Interviewer: How does a nanobody grip a surface where exposed hydrophobic side chains sit among acids and bases? Burying the first sheds water profitably, but burying a charge without a partner is costly. That is the problem posed by this response regulatory domain-containing protein from Donghicola.

The target sequence is MRVALIEDDDLHAEVVGRWMARESRVVFKRFHSATEFLDSLTSNDSDLPDVVFVDYHLGESTGAEFVTKIRGMTDARSDIGIVLFSGVDIVEFSEILEGLDVDGFLLKDDLSRERLTMVAGLAVQSSHRRQELSELKGR

The starting nanobody is QVQLQESGGGLVQPGGSLRLSCAASGSISQINNYGWYRQAPGKQRELVAAIFNGGDTDYADSVKGRFTISRDNAKNTVYLQMNSLKPEDTAVYYCTALIRGALRSYWGQGTQVTVSS

Predicted structure:
């Protein structure tokens, strides 16, 4: 399983990275920005992540803008698993989620090894179903 | 506003022990996650230990078995028990905390730990 994280807060990025590195058969990469991640998708790296965890607040932009950009692509990149990873209040988070095409969410308040692993696995399953549907429709 | 204040640093001989404390003050609803970082001169900052609301912990490999992170939620305080100290542990130690609903972690100003014979 290939896992990417877009997070500029070092505490959460480093803990997630260590927990993922201890998981069998996980390849993990951290990105500090959405731009850095998107550049990696266009730099001849043919290995797409199975799931990307993205912080809702990315400094100059939001995780919502990132989701919209990925889902608007016309190839297999549009089908990657996306998990919102945020420290926002749960009420605000519910409102944010209503309009977004994501495969999961994880509040930083609820971060645990078990929840991280569970949310990643469910998001990969959701992404695989999205990919199958896209292939049937011819995109 | 939230302030974090580290204490308990100092000079210690190799093989010695220190206990760092970090007390949070200000407008605090709930502290969910704590971390301890360290930075030696000329080196990048390193996450040493973290403790989460659910009780999960994480340690850098270089400190496993020697350092223990713990928290006292009633006092809004995190601790780092440092045993079997080595000269390589010499650094400024910073605590960090994520307050419930905050967008980013808060940071303390740091406390010096010097391990020298």
């Amino acid at each position: 399983m290939r896992v990417a994280l877009i997070e500029d807060d070092d505490l959460h990025a480093e803990v997630v990275g260590r927990w993922m590195a201890r998981e069998s058969r996980v390849v993990f990469k951290r990105f500090h920005s959405a731009t850095e991640f998107l550049d990696s998708l266009t730099s001849n790296d043919s290995d797409l992540p199975d799931v990307v965890f993205v912080d809702y607040h990315l400094g100059e932009s939001t995780g919502a803008e990132f989701v919209t950009k990925i889902r608007g692509m016309t190839d297999a990149r549009s089908d990657i698993g996306i998990v919102l990873f945020s420290g926002v209040d749960i009420v605000e988070f519910s409102e944010i989620l209503e309009g977004l095409d994501v495969d999961g969410f994880l509040l930083k308040d609820d971060l645990s090894r078990e929840r991280l692993t569970m949310v990643a696995g469910l998001a990969v399953q959701s992404s695989h179903r999205r990919q199958e549907l896209s292939e049937l429709k011819g995109r | 506003q939230v302030q974090l204040q580290e204490s308990g640093g100092g000079l210690v001989q190799p093989g010695g022990s220190l206990r760092l404390s970090c007390a949070a003050s200000g407008s605090i609803s709930q502290i969910n996650n704590y971390g301890w970082y360290r930075q030696a001169p000329g080196k990048q900052r390193e996450l040493v230990a973290a403790i989460f609301n659910g009780g999960d912990t994480d340690y850098a490999d270089s400190v496993k078995g020697r350092f223990t992170i713990s928290r006292d939620n009633a006092k809004n305080t995190v601790y780092l028990q440092m045993n079997s100290l080595k000269p390589e542990d010499t650094a400024v130690y910073y605590c960090t905390a994520l307050i419930r609903g905050a967008l980013r972690s808060y940071w303390g100003q740091g406390t010096q730990v010097t391990v020298s014979s």

Designer: None of these binders has been made or tested, so structures and outcomes alike are predictions. Numbering runs sequentially along each chain, without an antibody scheme. Each design is compared with the parent, the best design so far.

Interviewer: Does binding get worse or better with D58L, in CDR2?

Designer: Much worse, most likely. The binder's Asp58 forms salt bridges with the target's Arg18 and Arg22 while resting against Val15 and Trp19. With leucine, no reliable bound arrangement emerges, probably because it cannot pair with those arginines.

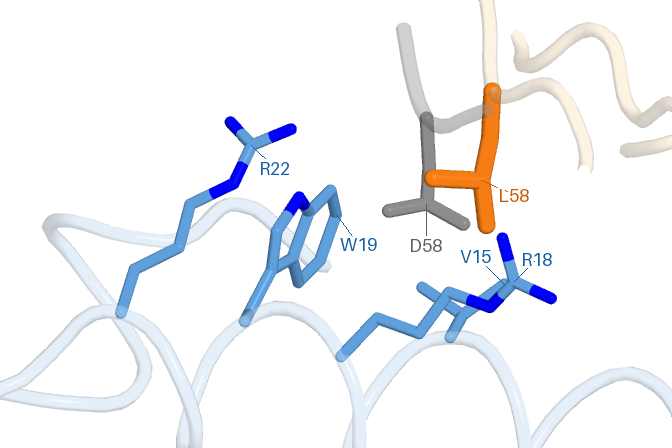
D58L beside the target's Val15, Arg18, Trp19 and Arg22, with the old side chain gray, the new one orange and target residues blue. Throughout, dashed lines are the polar contacts of just the one model drawn; the text counts only contacts that most of the models share.

Interviewer: What happens to binding with N32H, in CDR1?

Designer: It likely stays put. Histidine keeps the asparagine's hydrogen bond to the target's Asp109 and adds one to the Gly87 backbone, but the binder's Arg100 loses its salt bridge to Asp109. Gains and losses may cancel, and the parent stays.

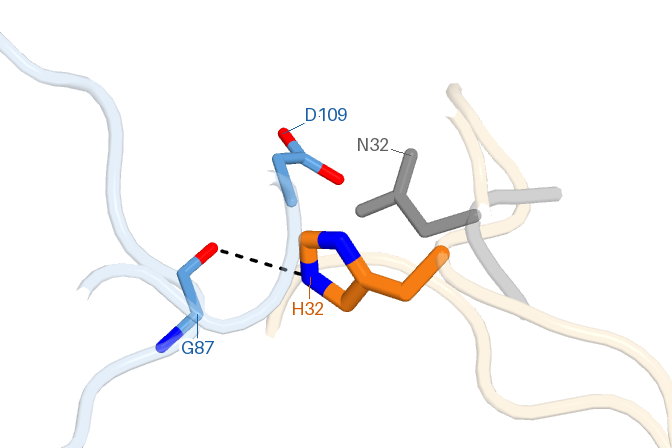
N32H near the target's Gly87 and Asp109, with the old binder laid onto the new pose.

Interviewer: Rate N33R in CDR1, together with F52H, for affinity.

Designer: Negative, most likely. Arginine keeps the hydrogen bond to the target's His12 but gives up Asn33's bond to the Lys108 backbone. Histidine still meets the target's Val15 and Trp19 but loses Leu111, which Phe52 reaches. The binder's Asp58 also loses its Arg18 salt bridge. Either mutation could be responsible.

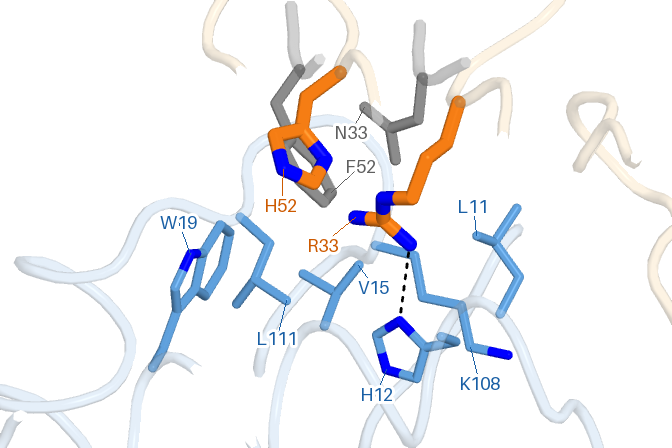
N33R and F52H with the target's Leu11, His12, Val15, Trp19, Lys108 and Leu111.

Interviewer: Does Y34W, in CDR1, cost us anything in binding?

Designer: No, it brings a large predicted gain and becomes the parent. Both rings only graze the target's Leu11, so direct contact doesn't explain it. New hydrogen bonds appear in CDR2, from Asn53 to the target's Asp109 backbone and from the Thr57 backbone to the target's Arg113. Tryptophan may help position that loop.

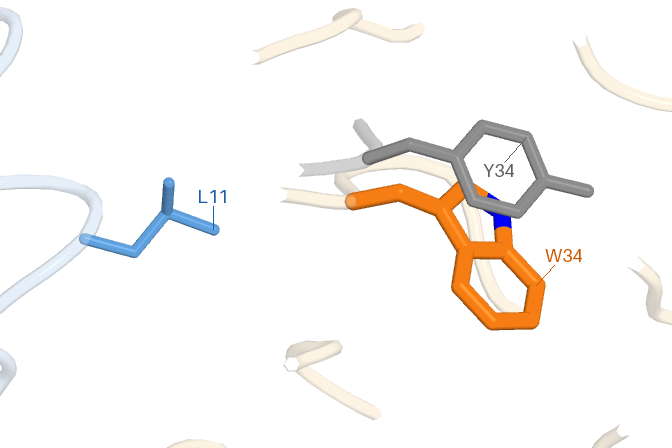
Y34W next to the target's Leu11.

Interviewer: Does G35R in CDR1, with Y59P in CDR2, weaken or strengthen binding?

Designer: It weakens it sharply in the prediction, leaving no convincing complex. In the parent, Gly35 lies just by the target's Leu11, and Tyr59 brushes Arg18 and Arg22. Arginine may not fit where glycine sits, or proline may distort the backbone beside the binder's Asp58.

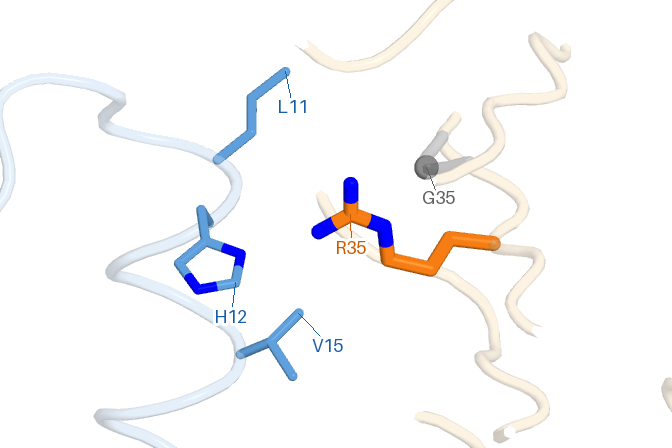
G35R with the target's Leu11, His12 and Val15.

Interviewer: Tell me plainly whether S105N, in CDR3, helps or harms binding.

Designer: It harms predicted binding. Ser105 hydrogen-bonds to the target's Asp9 through both side chain and backbone. Asparagine loses that hold and merely skims the target's Leu11 and His12, while the binder's Arg104 loses its salt bridge to Asp8. The short hydroxyl seems better matched to this acidic loop.

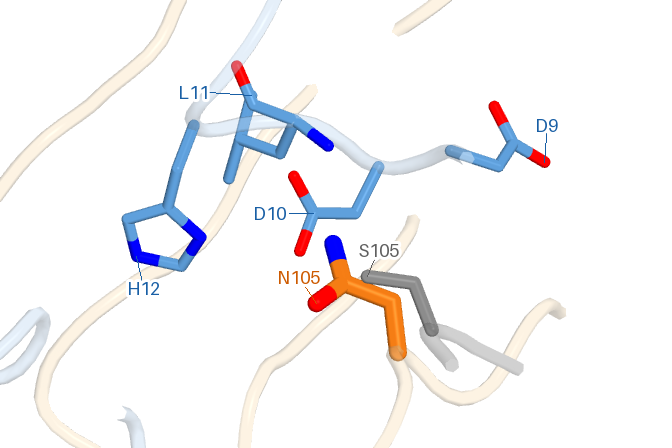
S105N with the target's Asp9, Asp10, Leu11 and His12.

Interviewer: Is binding worse or better with G54T in CDR2 and L103S in CDR3?

Designer: Better, most likely, and both mutations carry forward. Gly54 has no steady contact, whereas threonine nestles against the target's Asp110, Leu111 and Ser112 and hydrogen-bonds to the Leu111 backbone. Serine touches the target's His57, as leucine does, though the binder's Arg104 loses Asp8. Threonine looks the likelier contributor, but neither mutation appears alone.

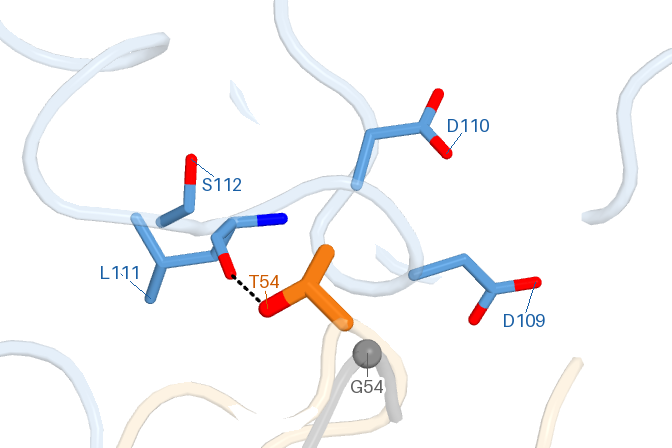
G54T with the target's Asp109, Asp110, Leu111 and Ser112.

Interviewer: What happens to binding with A50M, in CDR2?

Designer: It likely goes down a long way. Alanine hardly meets the target's Leu11 and Val15. Methionine presses against Glu14 and Val15, but the binder shifts, and its Asn32 and Asn33 lose their hydrogen bonds to the target's Asp109 and His12. There seems to be too little room for a long side chain.

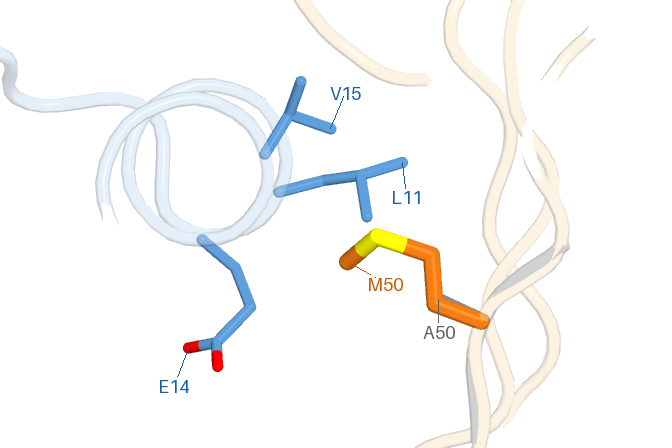
A50M near the target's Leu11, Glu14 and Val15, with the old binder laid onto the new pose.

Interviewer: Rate F52L, paired with L98F in CDR3, for affinity.

Designer: Positive, most likely, and this design becomes the parent. Leu52 gives up the target's Val15 but keeps Trp19 and Leu111. Phe98 keeps the target's His12 and Lys108 and extends to Gly87, and the binder's Arg104 regains Asp8. Both positions stay hydrophobic and may fit more comfortably, though the credit can't be divided.

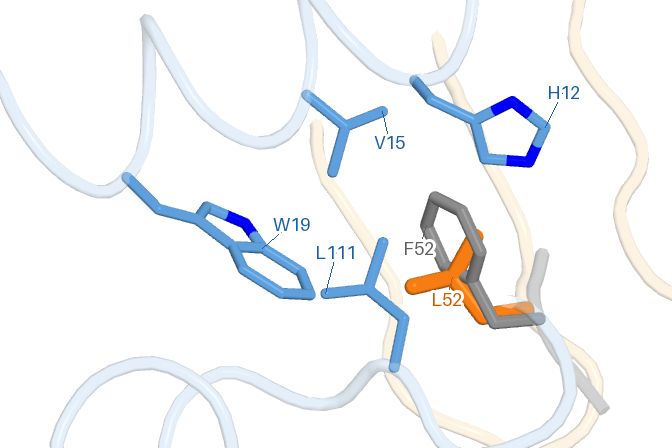
F52L with the target's His12, Val15, Trp19 and Leu111.

Interviewer: Do G35Y and S105L together cost us anything?

Designer: Yes, predicted binding falls steeply, with no dependable placement on the target. Leucine lacks the hydroxyl that Ser105 offers the target's Asp9, and tyrosine adds a whole ring where Gly35 sits near Leu11. Either could be enough.

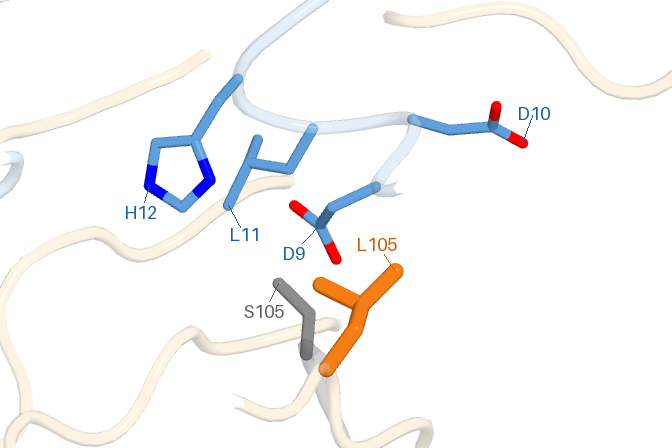
S105L near the target's Asp9, Asp10, Leu11 and His12, with the variant laid onto the earlier design's pose.

Interviewer: Does L52G with Y59S weaken or strengthen binding?

Designer: It is expected to weaken it greatly, and the bound geometry becomes uncertain. Glycine removes the side chain covering the target's Trp19 and Leu111. Tyr59 bonds to the target's Arg22 through its backbone, which serine could also do, but its ring may support the loop. I suspect the lost hydrophobic cover, without proof.

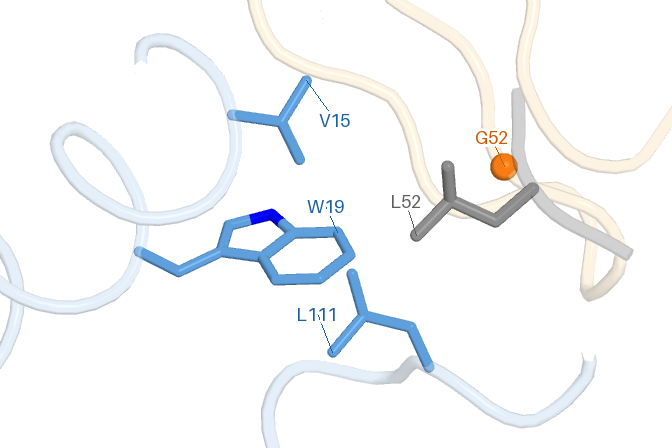
L52G with the target's Val15, Trp19 and Leu111.

Interviewer: Tell me plainly whether N53H, in CDR2, helps or harms.

Designer: Neither, really, in the prediction. Histidine still lies against the target's Asp109 but loses asparagine's hydrogen bond to that backbone, so the bond appears dispensable. The parent keeps Asn53.

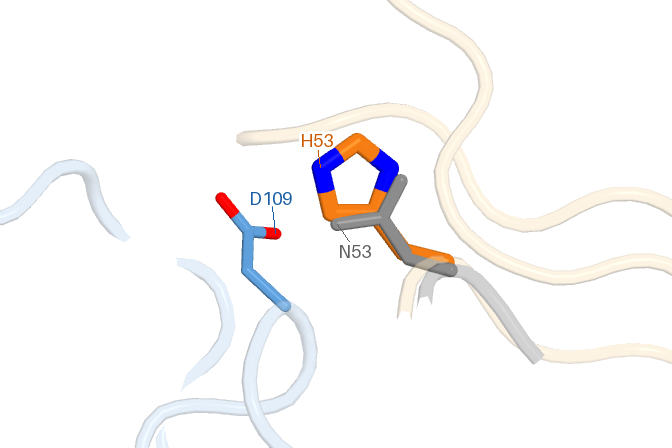
N53H beside the target's Asp109.

Interviewer: Does binding get worse or better with N33D and A50V?

Designer: Worse, most likely. Aspartate keeps the target's His12 but loses the Lys108 backbone, perhaps because it lacks asparagine's hydrogen bond donor. Valine makes fuller contact than alanine with the target's Leu11 and Val15, yet the binder's framework Tyr37 loses its bonds to the Asp10 and Leu11 backbone. Added bulk may be nudging the surfaces apart, though either mutation could matter.

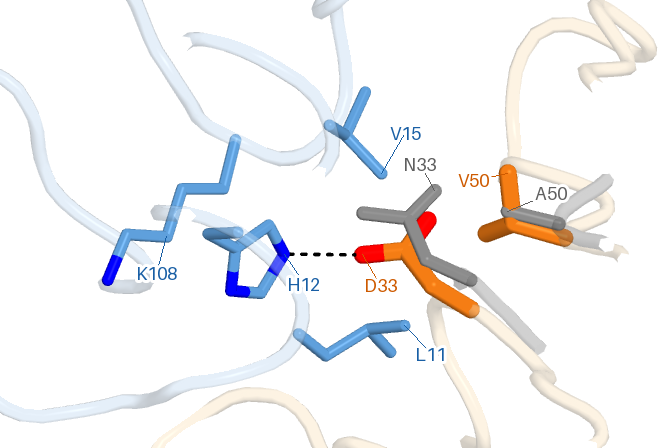
N33D and A50V with the target's Leu11, His12, Val15 and Lys108.

Interviewer: What happens to binding with T96W and F98S, both in CDR3?

Designer: It likely goes down. Tryptophan keeps threonine's contact with the target's Leu11 and adds His12, while serine scarcely reaches His12 and abandons Gly87 and Lys108. The binder's Tyr37 again loses its bonds to the target's backbone. A ring at 96 apparently doesn't replace one at 98, and may itself crowd the interface.

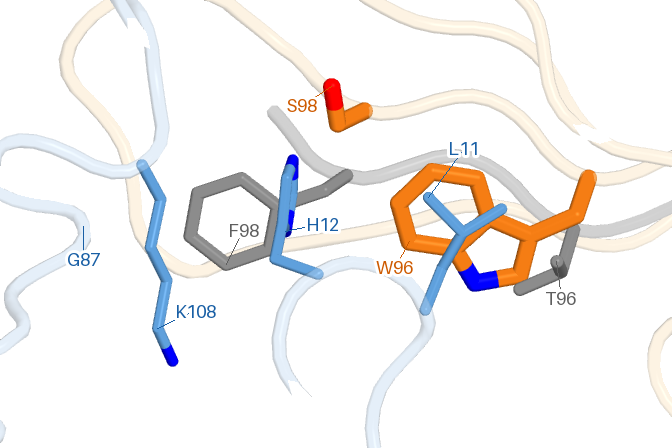
F98S and T96W with the target's Leu11, His12, Gly87 and Lys108.

Interviewer: Rate L52I with D58E for affinity.

Designer: Negative, most likely. Isoleucine keeps the target's Trp19 and Leu111 and adds Val15. Glutamate still pairs with the target's Arg22 but trades the Arg18 salt bridge for one with Arg113. Meanwhile the binder's Thr54 no longer sits snugly against Leu111 and Ser112. Even conservative mutations seem able to unsettle CDR2.

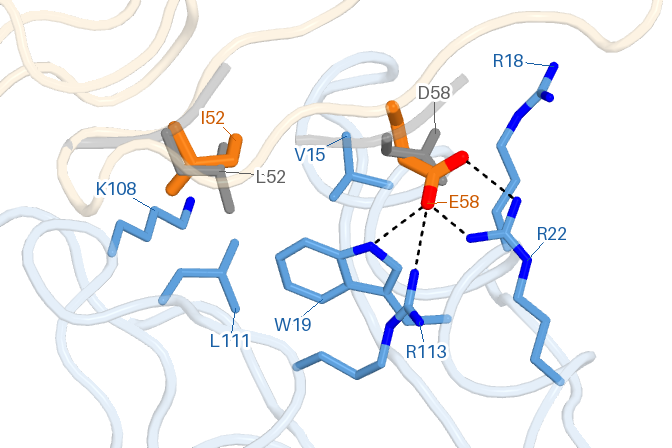
D58E and L52I with the target's Val15, Arg18, Trp19, Arg22, Leu111 and Arg113.

Interviewer: Does F98Y with S103T cost us anything?

Designer: No cost; predicted binding holds, and the parent stays. Tyrosine meets the target's His12, Gly87 and Lys108 just as phenylalanine does, with no evident partner for its hydroxyl. Threonine, like serine, remains at the fringe near the target's His57.

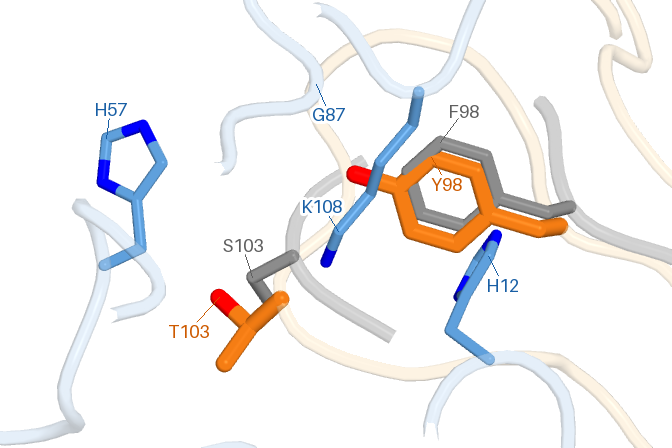
F98Y and S103T with the target's His12, His57, Gly87 and Lys108.

Interviewer: Does F98H weaken or strengthen binding?

Designer: Neither; it's predicted to be steady. The smaller ring keeps the target's His12 but lets go of Gly87 and Lys108. Elsewhere, the binder's Tyr37 gains a hydrogen bond to Glu14 and its Asn32 settles against Asp109, which may compensate. The parent keeps Phe98.

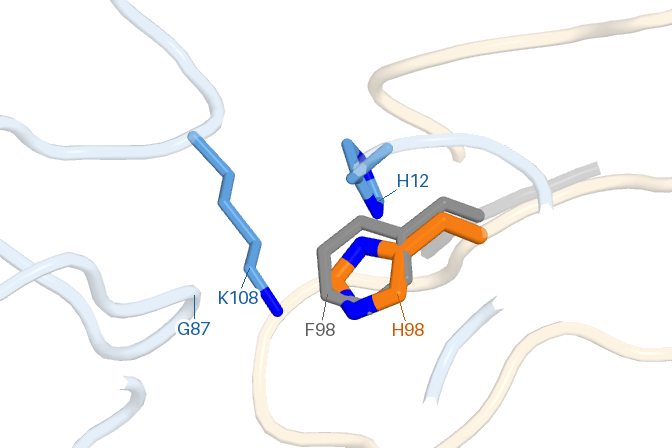
F98H with the target's His12, Gly87 and Lys108.

Interviewer: Which design comes out best overall?

Designer: The one carrying Y34W, F52L, G54T, L98F and L103S. It is predicted to bind far better than the start, with a confidently modelled interface.

Its sequence is QVQLQESGGGLVQPGGSLRLSCAASGSISQINNWGWYRQAPGKQRELVAAILNTGDTDYADSVKGRFTISRDNAKNTVYLQMNSLKPEDTAVYYCTAFIRGASRSYWGQGTQVTVSS

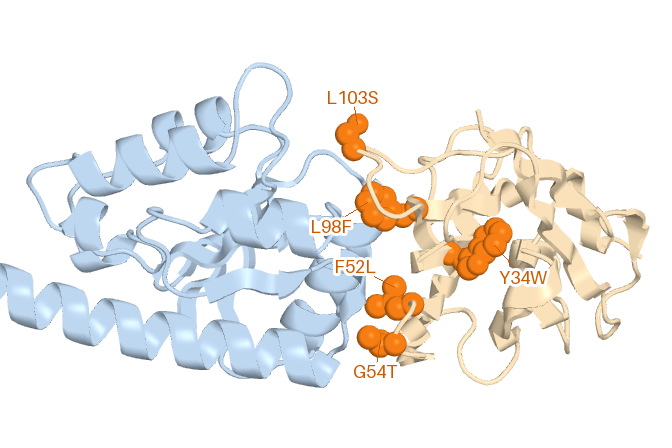
The whole final complex, with the target pale blue, the binder pale orange and side chains that differ from the start as orange spheres.

Interviewer: So what does this target want from a binder?

Designer: The predictions favor hydrophobic cover bordered by well-placed polar groups. In CDR2, that means leucine at 52 over the target's Trp19 and Leu111, threonine at 54 against the stretch from Asp110 to Ser112, and aspartate at 58 between Arg18 and Arg22. In CDR1, they favor tryptophan at 34, apparently for support, and asparagine at 33 to link the target's His12 and Lys108. CDR3 does well with a ring at 98 against the target's His12 and serine at 105 for Asp9. The framework's Tyr37 and Leu47 lie along the target helix bearing Leu11 and Glu14.

The binder's positions 32, 53 and 103 look more tolerant. The predictions argue against removing the charge at 58, enlarging Ala50 or replacing Ser105. Bulk at 35 and glycine at 52 also look risky, although those appear only alongside other mutations. Above all, avoid buying a new contact at the price of the hydrogen bonds around it.